Interviewer: The target is the bacterial UPF0102 protein HLUCCA01_05810: MKSTVEKGKWAEDHACRFLEDSGYRVLDRNYRFMKAEVDIVAFIPNEIVFVEVRSLQKTLFGRPEETISDKKKQLLYEGAEAWLYERKMDGARIRFDVISVIGDYNDENPEIDHFKNAFWL

The starting design is a 64-residue minibinder: SEEEEIENAIIIVKSLAEYAKENKGLPEELADKVKKAKKEKDLESLNEVIEELFDIVFGKSAQQ

Folding the sequences together gives this model.
Amino acid sequence: MKSTVEKGKWAEDHACRFLEDSGYRVLDRNYRFMKAEVDIVAFIPNEIVFVEVRSLQKTLFGRPEETISDKKKQLLYEGAEAWLYERKMDGARIRFDVISVIGDYNDENPEIDHFKNAFWL
Amino acid sequence: SEEEEIENAIIIVKSLAEYAKENKGLPEELADKVKKAKKEKDLESLNEVIEELFDIVFGKSAQQ
């Protein structure tokens, strides 16, 4: 059984490949600023996309529901602001996405759900 | 609208070119492409320049 760190890396590796196959360019991974952490920073013409990656296992009834706490959303926003500021891109259009990577940790082809604009309906 | 996409692309190009110039060095050939793409306001040209600027700032994409 993989550790939590190994499961996180497995999920992020799959999320990056999924994004690249979907036409995104991955700009950064595991960006940290103070308490904030951004899993993936990506680009798709013409948006900077900040992606939270979740690793989930299947249940007998399908995929579990997932939510992102208000605290986590605030941390993601703070991390995104810092990342943009450091690169003089604070005027660029941005988006926050969630990618759920669902499957057994040995799975080479997990199911991937991509929730675009996850913080705004 | 295409106009909004062009304007956003110009913001990204300006930002990346400035960052590259201050932190990485901006090749003269690419600087010329930046000026041309911004003047022509052609979305395809702007996106091509964005990719070249990303290569300098973040490194080449994994597909290379």
């Amino acid at each position: 059984m993989k550790s939590t760190v190994e499961k996180g890396k497995w999920a992020e590796d799959h999320a990056c490949r999924f994004l690249e196959d979907s036409g995104y360019r991955v700009l950064d991974r595991n960006y940290r600023f103070m308490k904030a952490e951004v899993d993936i920073v990506a680009f798709i013409p013409n948006e900077i996309v900040f992606v939270e990656v979740r690793s989930l296992q299947k249940t007998l009834f399908g995929r579990p529901e997932e939510t992102i706490s208000d605290k986590k959303k605030q941390l993601l926003y703070e991390g995104a602001e810092a990342w943009l500021y450091e690169r003089k891109m604070d005027g660029a259009r941005i988006r926050f996405d969630v990618i759920s990577v669902i499957g057994d940790y040995n799975d080479e082809n997990p199911e991937i759900d991509h929730f675009k604009n996850a913080f705004w309906l | 609208s295409e106009e909004e996409e062009i304007e956003n692309a110009i913001i990204i190009v300006k930002s990346l070119a400035e960052y590259a110039k201050e932190n990485k060095g901006l090749p003269e050939e690419l600087a010329d492409k930046v000026k041309k793409a911004k003047k022509e306001k052609d979305l395809e040209s702007l996106n091509e320049v964005i990719e070249e600027l990303f290569d300098i700032v973040f490194g080449k994409s994994a597909q290379q």

Where do they meet?

Designer: The binder's first helix lies against target N46 and the stretch from R87 to R93. Its third helix covers target strand residues R25, L27 and F43 and reaches W83. All structures and binding changes here are computed predictions, not measurements.

Interviewer: Imagine a variant differing only by the swaps N8I, E51A and D55S. How would its affinity compare?

Designer: Its predicted affinity is far lower. Binder N8 starts out hydrogen-bonded to the target backbone at N46 and R93, while binder E51 and D55 form salt bridges with target R25. The replacements can do neither job, and no reliable complex emerges. The blame can't be divided among them.

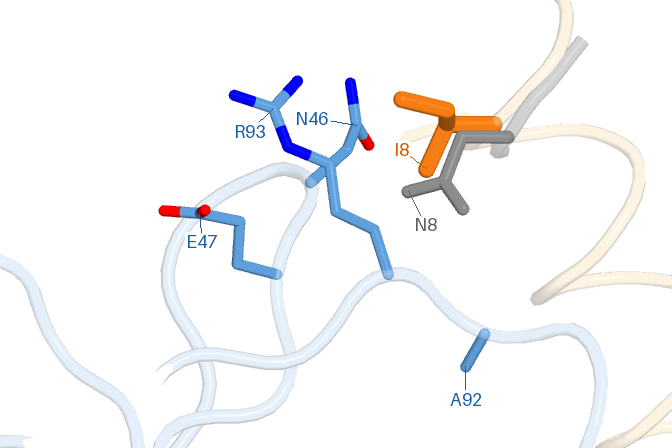
Binder swap N8I beside target N46 and R93, with the old side chain gray, the new one orange and target residues blue. Here and below, any dashes link polar atoms that lie close in one sampled model; the text follows the consensus of the predictions, so the two can differ.

Interviewer: Can you tell me whether I50V with F54W damages the interface?

Designer: Yes, predicted binding suffers badly. Binder I50 rests on target F43, and binder F54 on target R25, L27 and F43. The variant has no dependable placement, but perhaps valine leaves a gap or tryptophan crowds the patch.

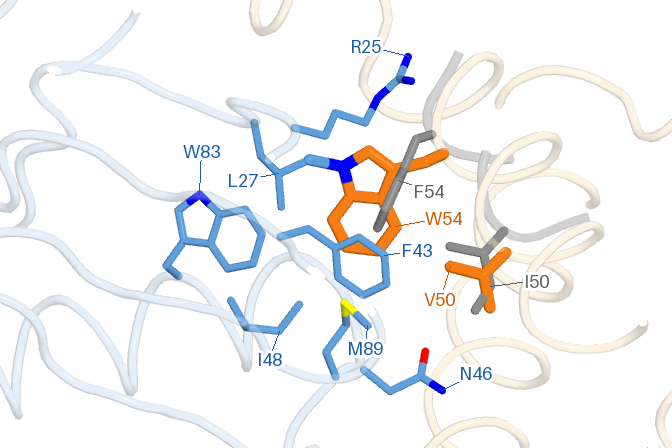
Binder swaps I50V and F54W near target R25, L27 and F43.

Interviewer: True or false: combining E5R, N47D and D55S strengthens binding.

Designer: False; modelled binding gets much weaker, with no clear docking position. Binder E5 and D55 pair with target R93 and R25 respectively, while binder N47 only grazes the target. Removing both acids and putting a positive charge near R93 plausibly spoils the charge match.

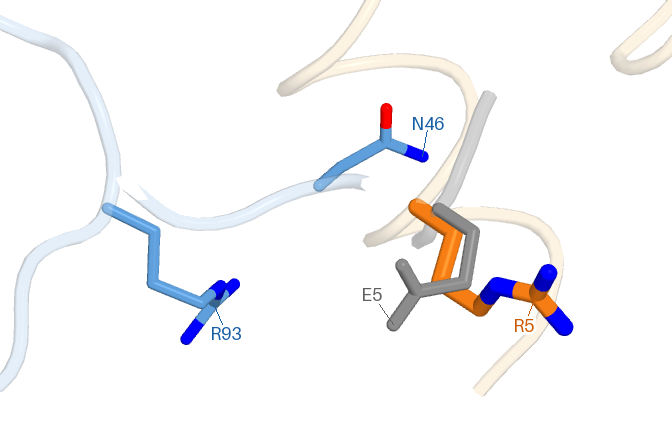
Binder swap E5R with target N46 and R93.

Interviewer: I'm tempted to drop I50D with E51W. Would I miss a better binder?

Designer: No, predicted binding declines. Aspartate hardly reaches target F43, whose ring suits the oily isoleucine. Tryptophan leans on target R25, but the salt bridge and backbone hydrogen bond from binder E51 are gone.

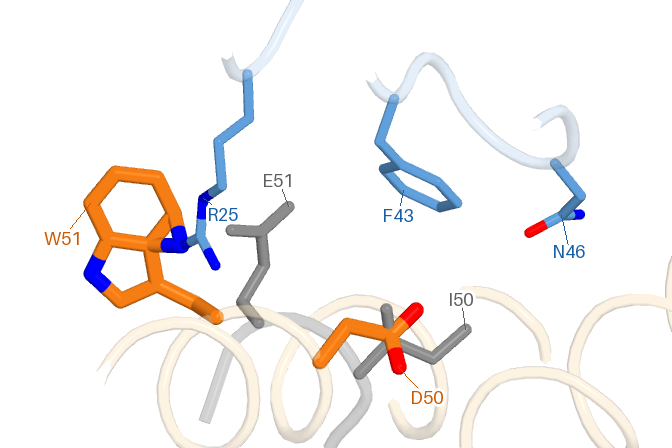
Binder swaps I50D and E51W near target R25 and F43.

Interviewer: Does I11P with E18Q disrupt association?

Designer: Yes, severely in the prediction, which yields no trustworthy complex. Binder I11 sits against target G91 from within a helix, which proline may distort because it lacks a backbone hydrogen-bond donor. Glutamine also removes the charge that binder E18 offers target K88.

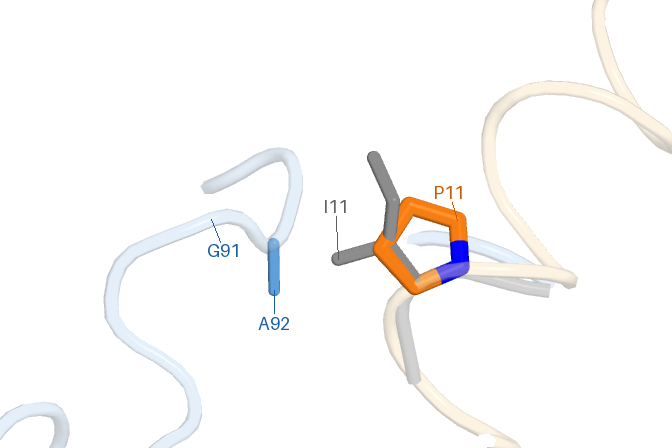
Binder swap I11P beside target G91 and A92.

Interviewer: Would E5F with E51G hurt the binder's grip?

Designer: Yes, it is expected to weaken greatly, and the binder's position becomes uncertain. Neither replacement can keep the salt bridges to target R93 and R25, and flexible glycine may also loosen the binder's third helix.

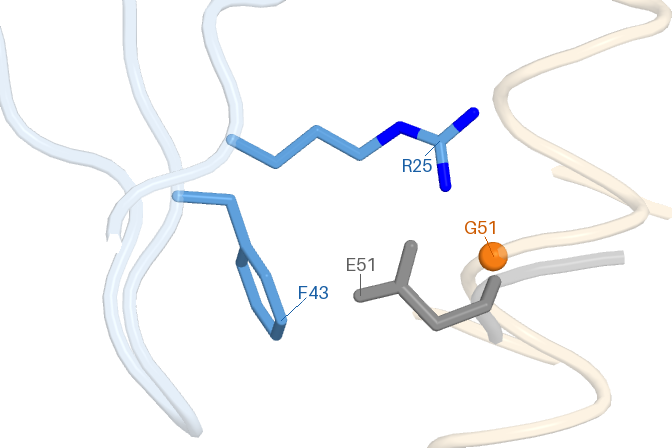
Binder swap E51G beside target R25 and F43.

Interviewer: Imagine the starting design with only E5D and Q63N. How does its affinity compare?

Designer: Predicted affinity is far higher, so this becomes the working design. The shorter acid keeps its salt bridge to target R93, and binder position 63, previously without a steady partner, brushes target E20. The backbone of binder E4 now bonds to target R93 and binder S15 nestles against target K88, though binder I12 leaves target F43. The first helix may sit better, but these modest shifts don't fully explain so large a gain.

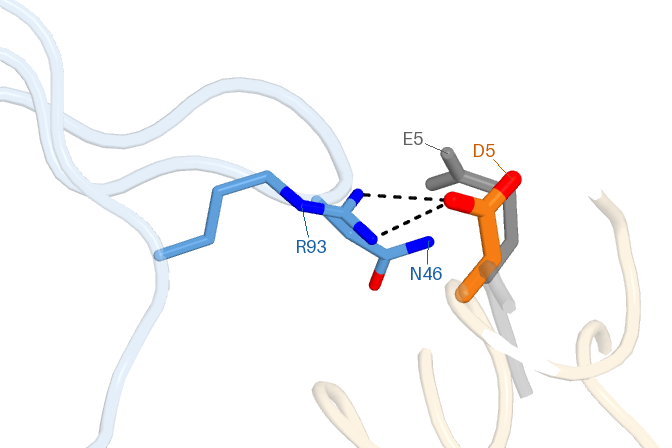
Binder swap E5D with target N46 and R93.

Interviewer: Can you say whether adding E18R and L43R damages the interface?

Designer: Yes, computed binding suffers greatly. Binder position 18 still touches target K88, and position 43 still skims target N46, but the new contacts from binder E4 and S15 vanish. Arginine beside the positive K88 may be repelled.

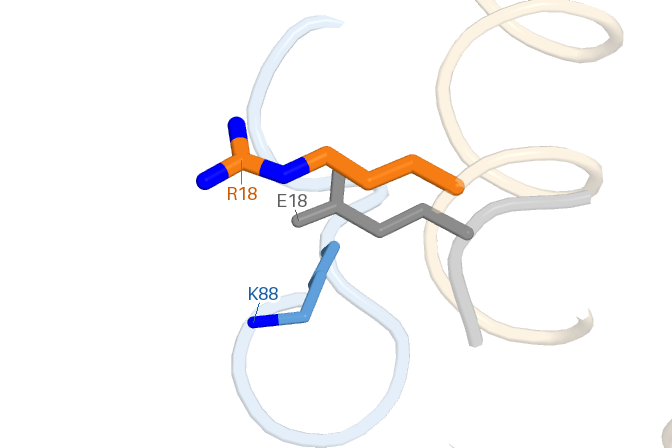
Binder swap E18R next to target K88.

Interviewer: True or false: S15L with D55E strengthens binding.

Designer: False; predicted binding falls sharply, leaving no credible arrangement. Binder S15 fits against target K88 and M89 and bonds to the K88 backbone. Leucine cannot make that bond and may be too bulky. D55E keeps the charge facing target R25 but alters its reach.

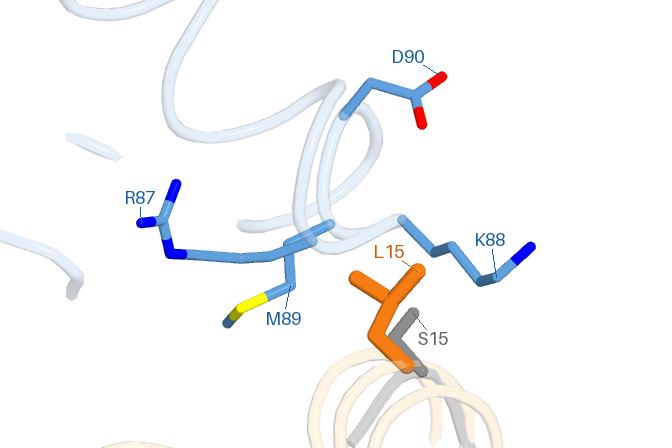
Binder swap S15L, laid onto the earlier design's pose, near target K88 and M89.

Interviewer: If I drop N8D with F54K, am I missing a better binder?

Designer: No, expected binding declines steeply, and the complex is poorly defined. Aspartate lacks the amide hydrogens that binder N8 can donate to the target backbone. Lysine would bring a positive charge to target R25 and the nonpolar L27 and F43. Either could be costly.

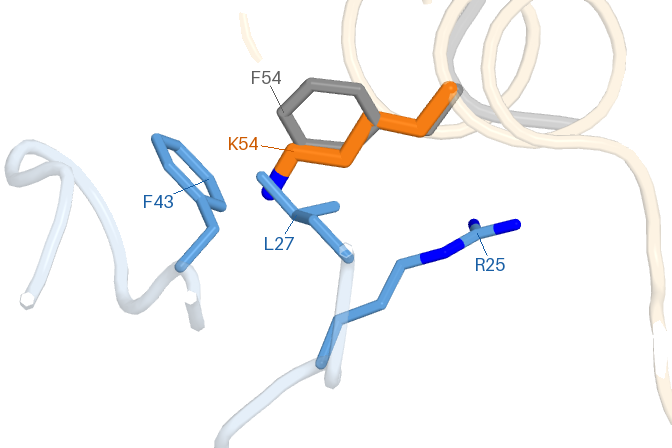
Binder swap F54K, laid onto the earlier design's pose, near target R25, L27 and F43.

Interviewer: Do E4D, N47F and F54M together disrupt association?

Designer: No, they are predicted to promote it, and all three join the working design. Binder D4 keeps the backbone bond to target R93. Binder F47 covers target N46 as well as P45, and binder M54 retains phenylalanine's partners while adding a backbone bond to target R25. Binder D5 and N8 gain hydrogen bonds to target N46, although binder S15 loses its packing against target K88. Broader coverage of the target's P45–N46 loop may help, but no swap is isolated.

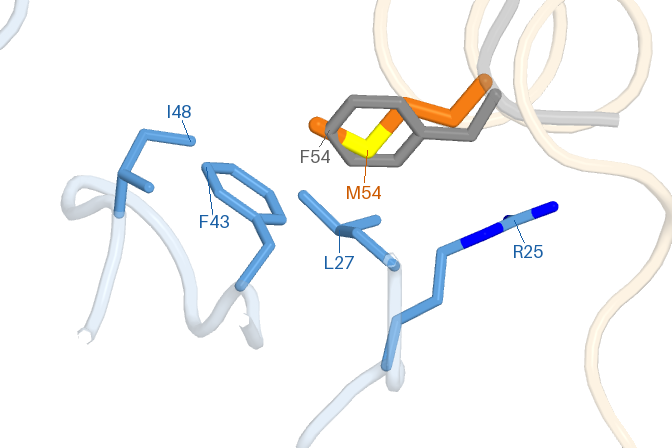
Binder swap F54M among target R25, L27, F43 and I48.

Interviewer: Would N8I with Y19R hurt the grip?

Designer: Yes, the modelled grip is far weaker, with no convincing fit. Isoleucine cannot reproduce the hydrogen bonds from binder N8 to target N46 and R93. Binder Y19 lies against target R87, where another arginine may be unwelcome.

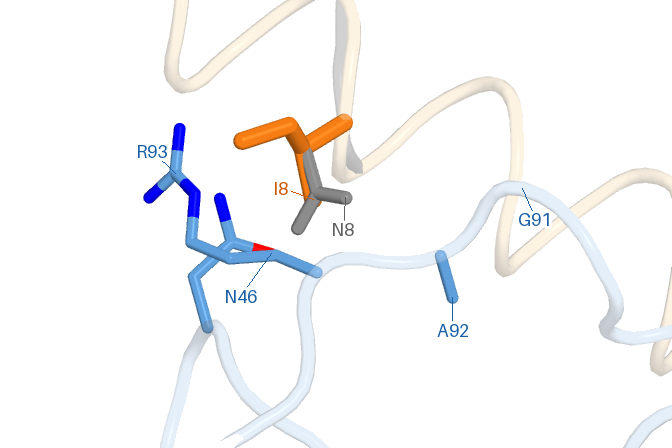
Binder swap N8I, laid onto the earlier design's pose, near target N46 and R93.

Interviewer: Picture the working design with just G59E and S61D. How does affinity compare?

Designer: It is predicted to be lower. The backbone of binder G59 bonds to target R25, and binder S61 rests against that arginine. Neither acid keeps a steady contact, despite the attractive charge. The loop may need a turn that glycine makes easily.

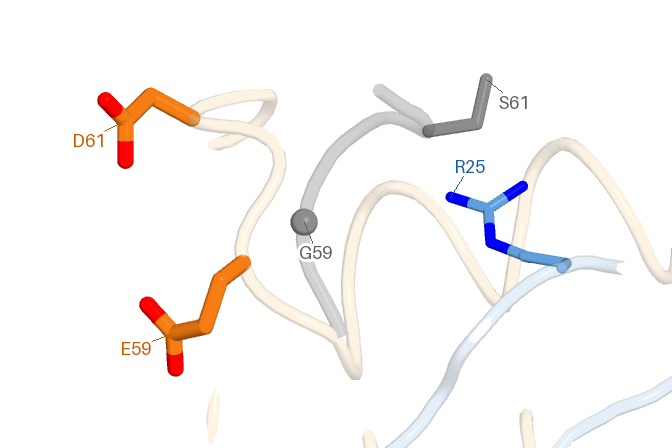
Binder swaps G59E and S61D with target R25.

Interviewer: Could you tell me whether I11L with S15G damages the interface?

Designer: No, predicted binding benefits, and both enter the working design. Where isoleucine meets only target G91, leucine also reaches M89 and A92. Glycine gives up serine's hydrogen bond and makes only glancing contact, while binder Y19 gains target E86. The extra room may let the helix settle against the target loop.

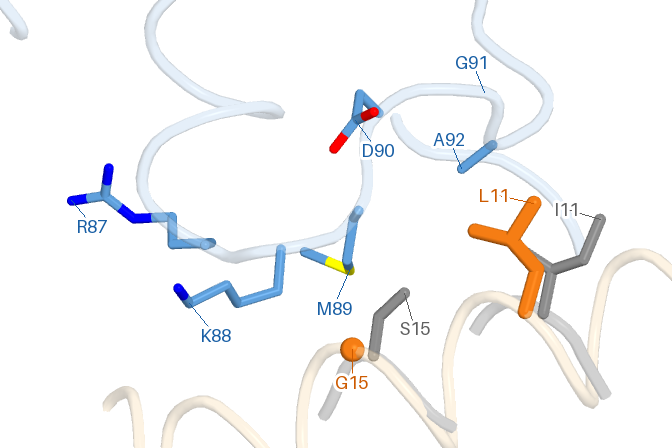
Binder swaps I11L and S15G along target R87 through A92.

Interviewer: True or false: Y19R with E51W strengthens binding.

Designer: False; computed binding gets weaker. Tyrosine spans target E86, R87 and K88, whereas arginine lies only against R87 and bonds to the E86 backbone. Tryptophan spreads over target R25, F43 and P45 but loses the backbone bond to R25, and binder I12 leaves target M89. The new contacts apparently don't repay the losses.

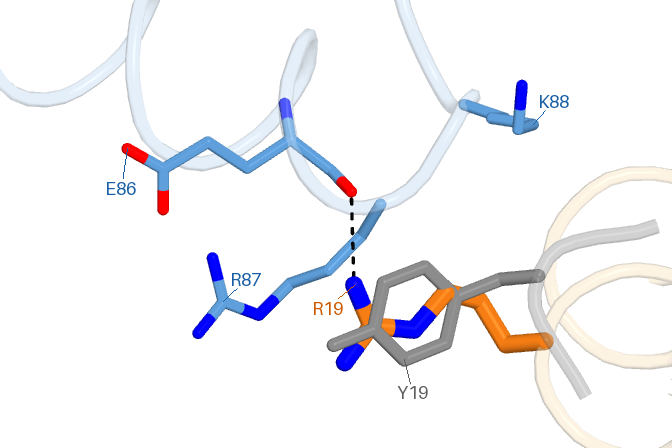
Binder swap Y19R beside target E86, R87 and K88.

Interviewer: Would skipping the variant with L11R, L16F and K60Q mean missing a better binder?

Designer: No, predicted binding drops a long way. Binder R11 loses leucine's contact with target M89, which probably prefers a nonpolar neighbor. Binder position 16 still meets that methionine, and position 60 stays marginal. The backbone bond from binder E51 to target R25 also disappears.

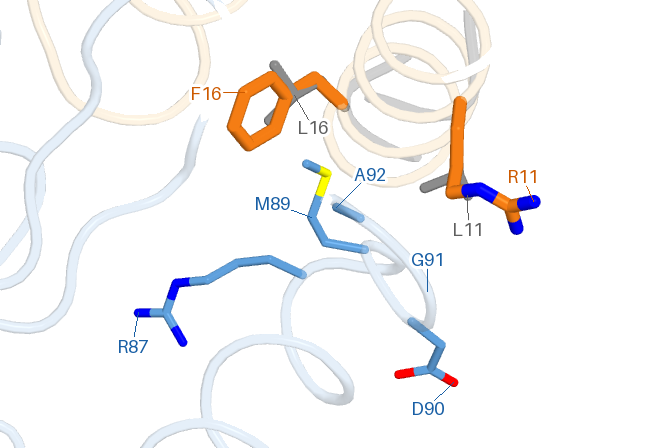
Binder swaps L11R and L16F near target M89, G91 and A92.

Interviewer: Does combining N8H, E22Y and G59Q disrupt association?

Designer: Yes, modelled association weakens. Histidine preserves asparagine's hydrogen bonds and adds contact with target A92, so the cost may lie elsewhere. Tyrosine forfeits the salt bridge to target K88, and glutamine loses glycine's backbone bond to target R25. That arginine also loses its bond from binder M54 and its contact with binder S61.

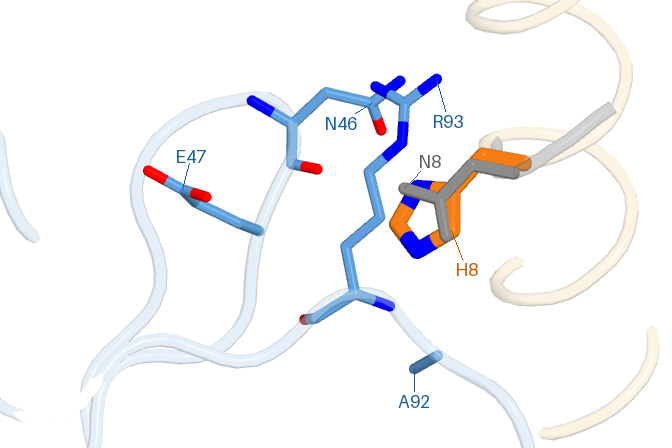
Binder swap N8H beside target N46, A92 and R93.

Interviewer: Which design comes out best overall?

Designer: The one carrying E4D, E5D, I11L, S15G, N47F, F54M and Q63N, with a confidently modelled interface and far better predicted binding than the start: SEEDDIENAILIVKGLAEYAKENKGLPEELADKVKKAKKEKDLESLFEVIEELMDIVFGKSANQ

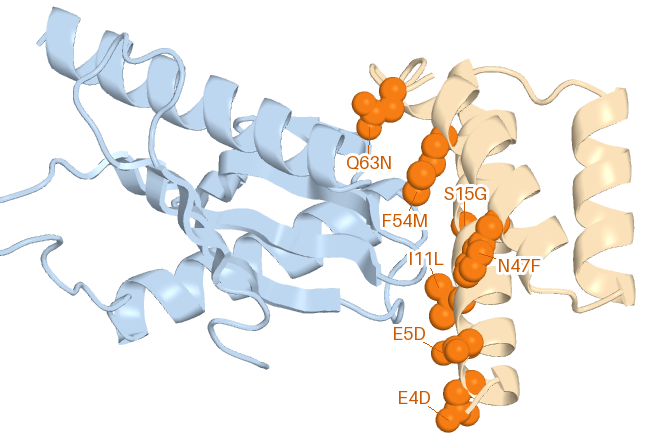
The final complex, with the target pale blue, the binder pale orange and side chains that differ from the start as orange spheres.

Interviewer: So what does this target want from a binder?

Designer: The swaps come in groups, so individual preferences are inferences. On the binder's first helix, the predictions favor aspartate at 5 for target R93, asparagine at 8 for the target backbone at N46 and R93, and an acid at 22 for target K88. Aliphatic residues at binder 11, 12 and 16 surround target M89, with a tiny residue at binder 15 and tyrosine at 19 across target E86 to K88.

On the third helix, they favor nonpolar binder F47, I50, M54 and F58 over target P45, F43, L27 and W83. Target R25 is held by binder D55 and by backbone bonds from binder E51, M54 and G59.

They disfavor stripping away the acids that face target arginines, placing positive charges near target R87, K88 or R93, and putting charges on the nonpolar patch. Proline in the binder's first helix, extra bulk at its positions 15 or 54, and replacing its G59 also look best avoided.